Q: The target is a bacterial 4-hydroxy-4-methyl-2-oxoglutarate aldolase: MYNFSVPDICDEFSDIQIGDLFLNSYGSKNKFFGQIHTAKCEHSNSIVKELVNEHGEGKVLLIEHAGSELCSMVGDQIAQKAYENKWNGILTNGCIRDVEIIQNIDMGVYAQNTYPKKTDKSVGIGKKDVPIKLGSVEINPGDWIYIDSNGWIISKKKLEL

The starting design is a 70-residue minibinder: MSFNTQFANAAERLARDAYFEFELQMDRLDRLIEESGEGDEELKELIHSMRMPMSVFMRQVKRELDGLRQ

Structure prediction before any mutation:
């Protein structure tokens, strides 16, 4: 499985960014890593639905909820589809729902909170493969994330562990 | 469900909700700074210095509440 620890990475590597946003773990895996694909959504999560239908082996999907409206970015169907397509995990600064189902999916899912209402599809579809920001950390598609119970870090290159 | 687990679940929801509101305001502040068109390094550093301790606090709260559930 994974033999890294985020604290050890922080001790050994200096060219990384340390996440300043606390995210709650909702999936059955709380430790994973992968190459980042991004989604930026103000109101609609339609682009997230497109992304999780793609093959995701070795990848992690990071979703910036850039809008002010409370809504869930990910529910059980999106999480299940991501798992079926081999995504290592999903992270968002936004909310998720269906957490009783998501907790049993053998994948990483991190979010800031839960909210029962889904997105409003009447406004745009979102953007994929663009720079995003989670907390104060600016993240580019193709960067790498490493996350465990101690926190998360972003690296521009896959770390040699 | 045990009292410790019920308390931990309630405390975690309260902390999570408060933290989410804090982060919403931090994101709004970031947007206002970006819209001003000026990269104020001191202001960006201040925002980071507010976020990082709150993230550490939330991690510690999570650790303690998980311990209580055991």

Where do they meet?

A: Mostly on target loops, where hydrophobic L21 and F22 lie among polar D20, Q112 and N113. Binder helix 1 covers target L21, F22, Q112 and N113 and reaches K133 on a strand, while helix 2 runs past D20, F22 and N150. Every structure and binding effect described here is computed, not measured.

Q: What is the expected binding outcome of Y19F+E23H+R51T?

A: Probably much weaker binding, with no reliable placement on the target. Helix 1 loses the Y19 hydroxyl that bonds to target F22's backbone, and E23, which lies against target L21 and Q112. Helix 2 loses R51, which bonds to target G135 and S136. Any of these could matter.

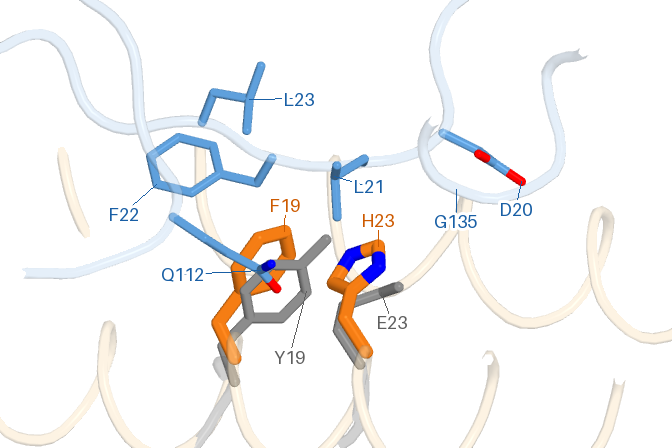
Y19F and E23H overlaid on the earlier pose near target L21, F22 and Q112, with old side chains gray, new ones orange and target residues blue. Here and below, any dashes link polar atoms that lie close in one sampled model; the text counts only contacts that most of the models share.

Q: How does F20M+H48R+S55V compare with the best design so far?

A: It far outperforms the start in predicted affinity and is carried forward. Binder V55 gives up serine's hydrogen bond but adds target L21 to its contacts with D20 and F22, plausibly suiting that greasy patch. Binder M20 keeps target L70 and N113, while position 48 shifts from target D20 to S136. No single mutation can take the credit.

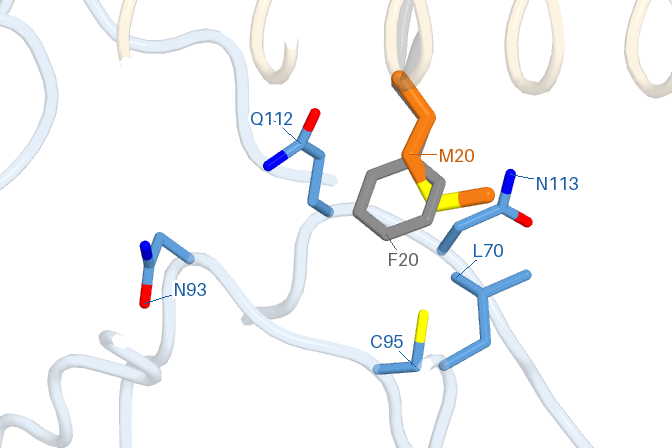
F20M beside target L70, C95, Q112 and N113.

Q: Is M20T+R51N+V55M a poorer binder than that design?

A: Yes, far poorer in the prediction, with no dependable pose. Shorter side chains at binder 20 and 51 may fall short of target L70 and G135, and methionine may crowd the space valine fills.

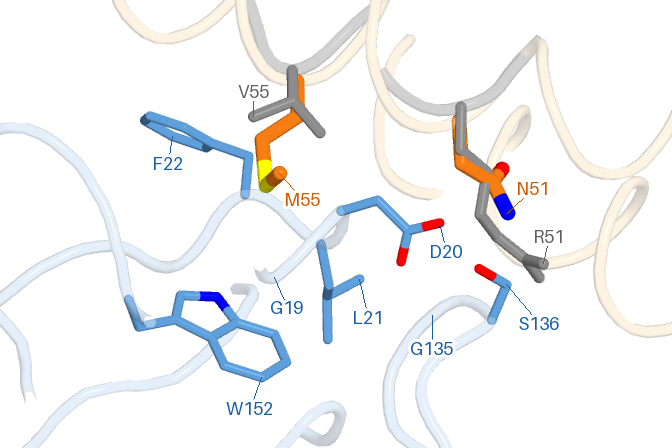
R51N and V55M overlaid on the earlier pose near target D20, L21, F22 and G135.

Q: What is expected of R16N+D17Y+Y19F?

A: Probably greatly diminished binding, and the placement is uncertain. Binder R16 and D17 both hydrogen-bond to target N113, and Y19 to target F22, so three polar anchors on helix 1 change together.

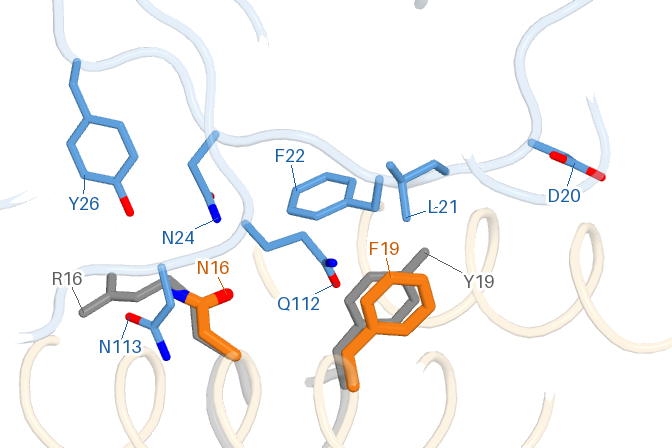
R16N and Y19F near target F22, N24 and N113.

Q: How does Y19Q+M52N+V55T compare in affinity?

A: It is predicted to fall far short, without a convincing pose. Binder Y19, M52 and V55 together cover target D20, L21 and F22, and more polar replacements probably shield that stretch poorly.

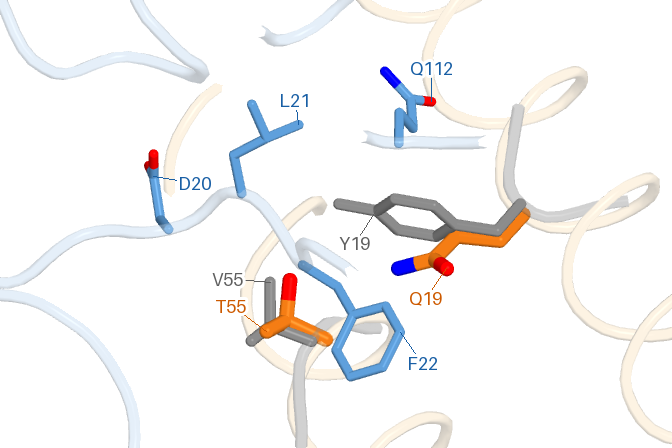
Y19Q and V55T overlaid on the earlier pose near target D20, L21 and F22.

Q: Is the R59I variant a poorer binder?

A: Yes, much poorer as modelled, with no clear binding position. On helix 2, R59 rests against target F22 and hydrogen-bonds to the backbone of N150. Isoleucine cannot make that bond, which may matter in this particular design.

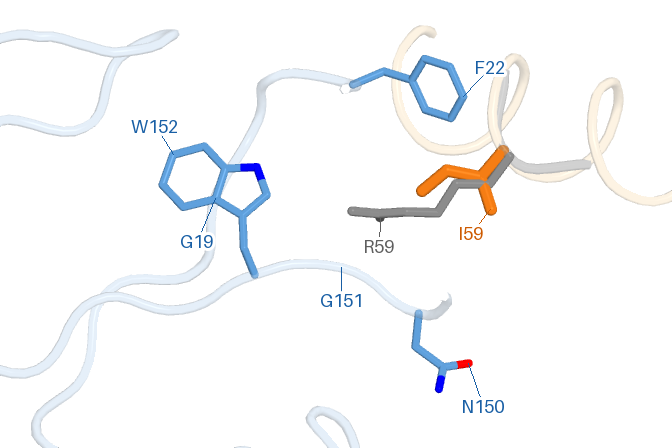
R59I overlaid on the earlier pose near target F22 and N150.

Q: What is the expected outcome of E12D+M20I+R59K?

A: Probably diminished binding. Binder K59 preserves arginine's contacts, but on helix 1, I20 exchanges target L70 and N113 for Q112, and D12 loses a faint touch on target N24. The cost may lie there, although nothing isolates it.

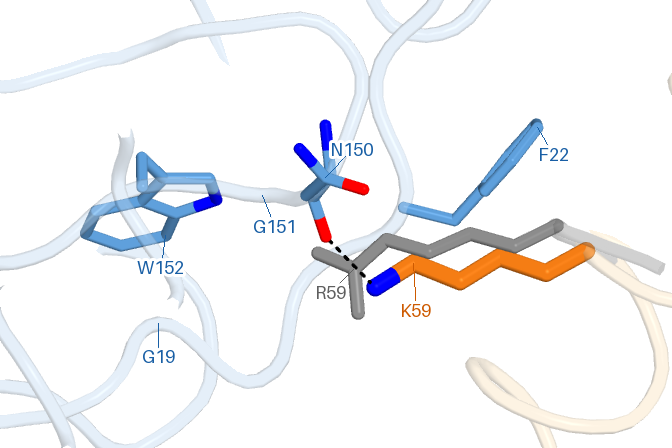
R59K near target F22 and N150.

Q: How does M58V compare with the best design so far?

A: Its predicted affinity is lower. Either side chain meets target F22 from helix 2, but binder K62 loses its contact with that ring. Long, flexible methionine may cover it better than short, branched valine.

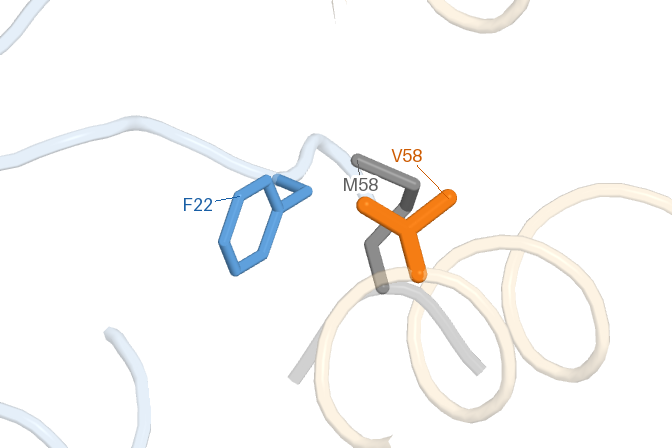
M58V beside target F22.

Q: Is Y19N+E23T+G67A a poorer binder?

A: No, it is predicted to bind better, and all three mutations are kept. Binder T23 still meets target L21 and gains a hydrogen bond to Q112, while N19 only grazes F22 and Q112, so the tyrosine is dispensable here. Binder E34 also gains a salt bridge to target K133. A67 makes no lasting contact but may steady helix 2.

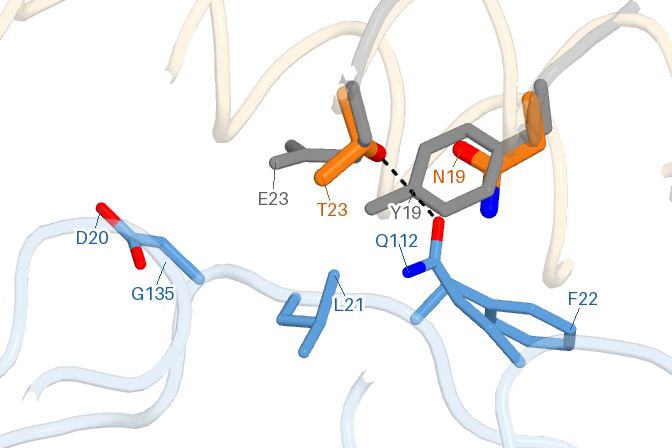
E23T and Y19N near target L21, F22 and Q112.

Q: What should be expected from V55Q?

A: Probably much weaker binding. Binder Q55 still touches target D20, L21 and F22 and even adds a hydrogen bond to F22's backbone, so the contacts alone do not explain it. Burying a larger, polar side chain may cost more than the bond repays.

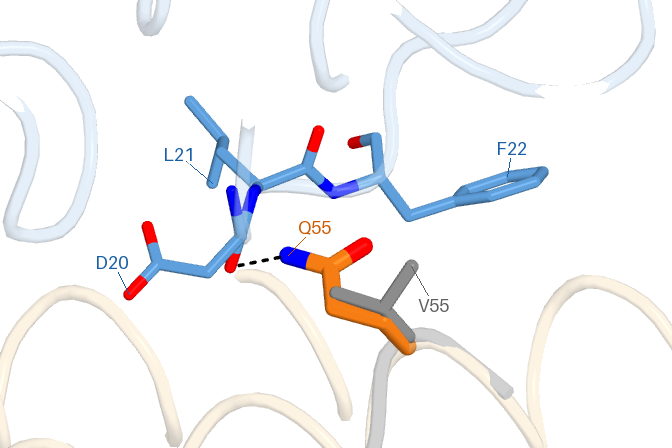
V55Q against target D20, L21 and F22.

Q: How does R16A+D17Q+D27N compare?

A: It falls short in predicted affinity. Binder positions 16 and 17 both lose their hydrogen bonds to target N113, a plausible cause. The bond to target Q112 passes from binder T23 to N19, and position 27 still just brushes target G135.

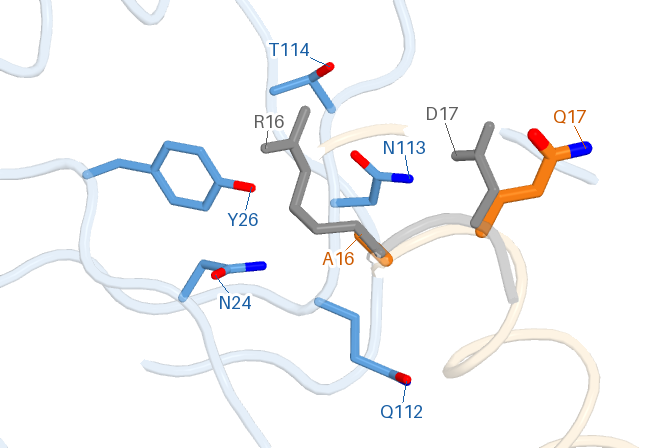
R16A and D17Q near target N24 and N113.

Q: Does P53A make a poorer binder?

A: No, a better one by prediction, and it becomes the best design so far. Neither residue has a stable target contact. Proline lacks the backbone hydrogen that helical bonding needs, so alanine probably firms up helix 2 between binder M52 and V55.

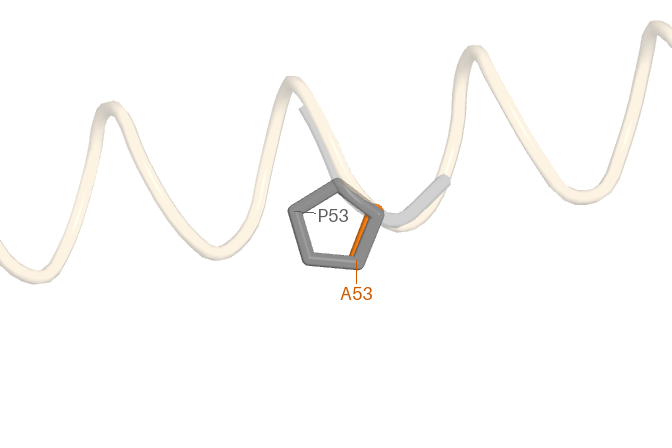
P53A, with no target residue close enough to be drawn.

Q: What is the expected effect of D27G?

A: Probably weaker binding. Only a glancing contact with target G135 disappears, which explains little. Flexible glycine may loosen helix 1.

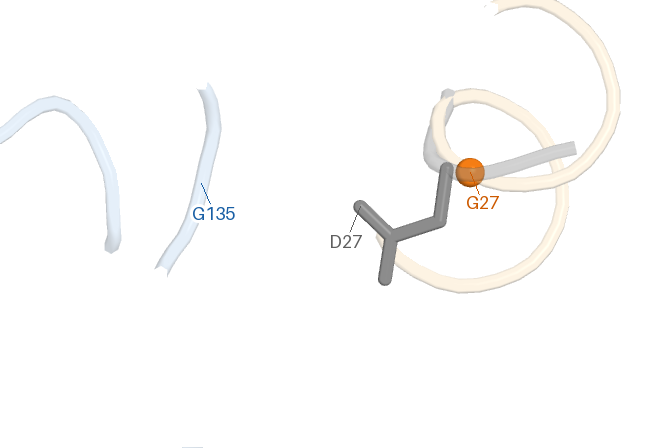
D27G near target G135.

Q: How does R16E+D30Y+R59N compare in affinity?

A: It is computed to fall far behind, with no trustworthy pose. The mutations reverse the charge beside target N113, remove an acid paired with target K133, and shorten the side chain reaching target N150. Their effects cannot be separated.

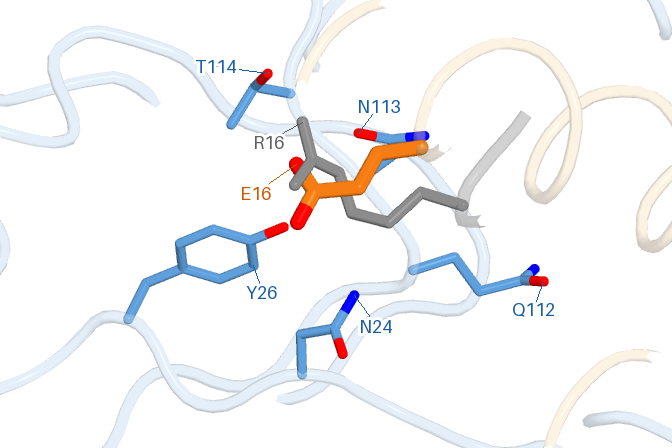
R16E near target N24 and N113.

Q: Is D30S+R48Y+R51K a poorer binder?

A: Yes, it is predicted to be far poorer. Two salt bridges vanish: binder D30 with target K133, and binder R48 with target D20, a pairing present in the best design so far. Binder Y48 still bonds to target I18's backbone and K51 bonds to target S136, so lost charge pairing is a likely explanation.

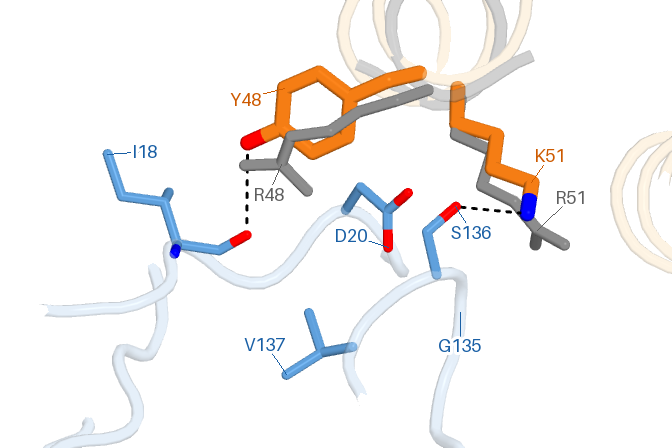
R48Y and R51K near target I18, D20 and S136.

Q: What is the expected outcome of R59I on the current design?

A: Probably about the same binding, so it is not adopted. Binder I59 trades the bond to target N150 for contact with F22. The same mutation was very costly earlier, and the mutations kept since may have made that bond less necessary.

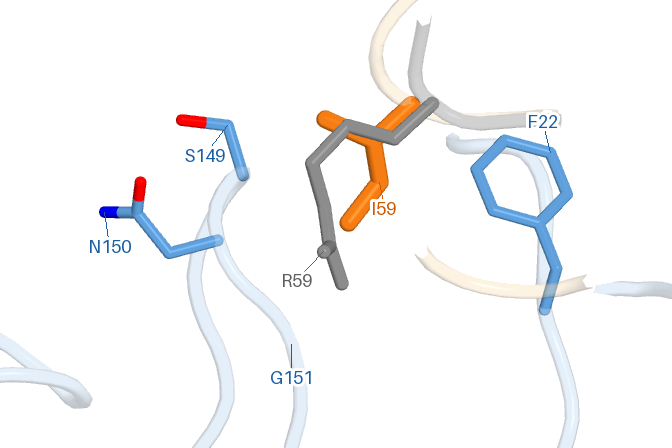
R59I near target F22, N150 and G151.

Q: Which design is best overall?

A: The one carrying Y19N+F20M+E23T+H48R+P53A+S55V+G67A, which has a confidently modelled interface and is predicted to bind far better than the start: MSFNTQFANAAERLARDANMEFTLQMDRLDRLIEESGEGDEELKELIRSMRMAMVVFMRQVKRELDALRQ

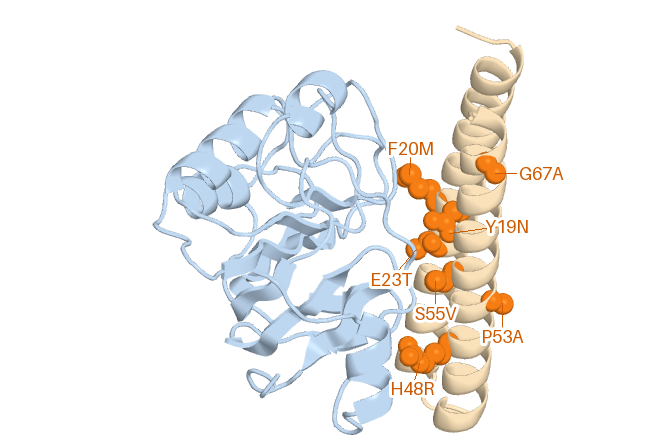
The whole final complex, with the target pale blue, the binder pale orange and side chains that differ from the start as orange spheres.

Q: What does this target want from a binder?

A: The predictions favor a hydrophobic center with polar anchors around it. At the center, compact V55 and longer M58 on the binder cover the target's L21 and F22 patch, and each is supported by a single mutation.

The evidence for the rest comes from combined mutations. It favors binder R16 and D17 hydrogen-bonding to target N113 with M20 alongside, and small polar N19 and T23 bonding to target Q112. It also favors complementary charges: binder D30 and E34 facing target K133, and binder R48 facing target D20, with R51 beside it.

The predictions disfavor glutamine at binder position 55, valine at 58, stripping away the anchors, and helix breakers such as proline at 53 or glycine at 27, even where they hardly meet the target. Arginine is the safer choice at 59, since tolerance for isoleucine depends on the rest of the binder.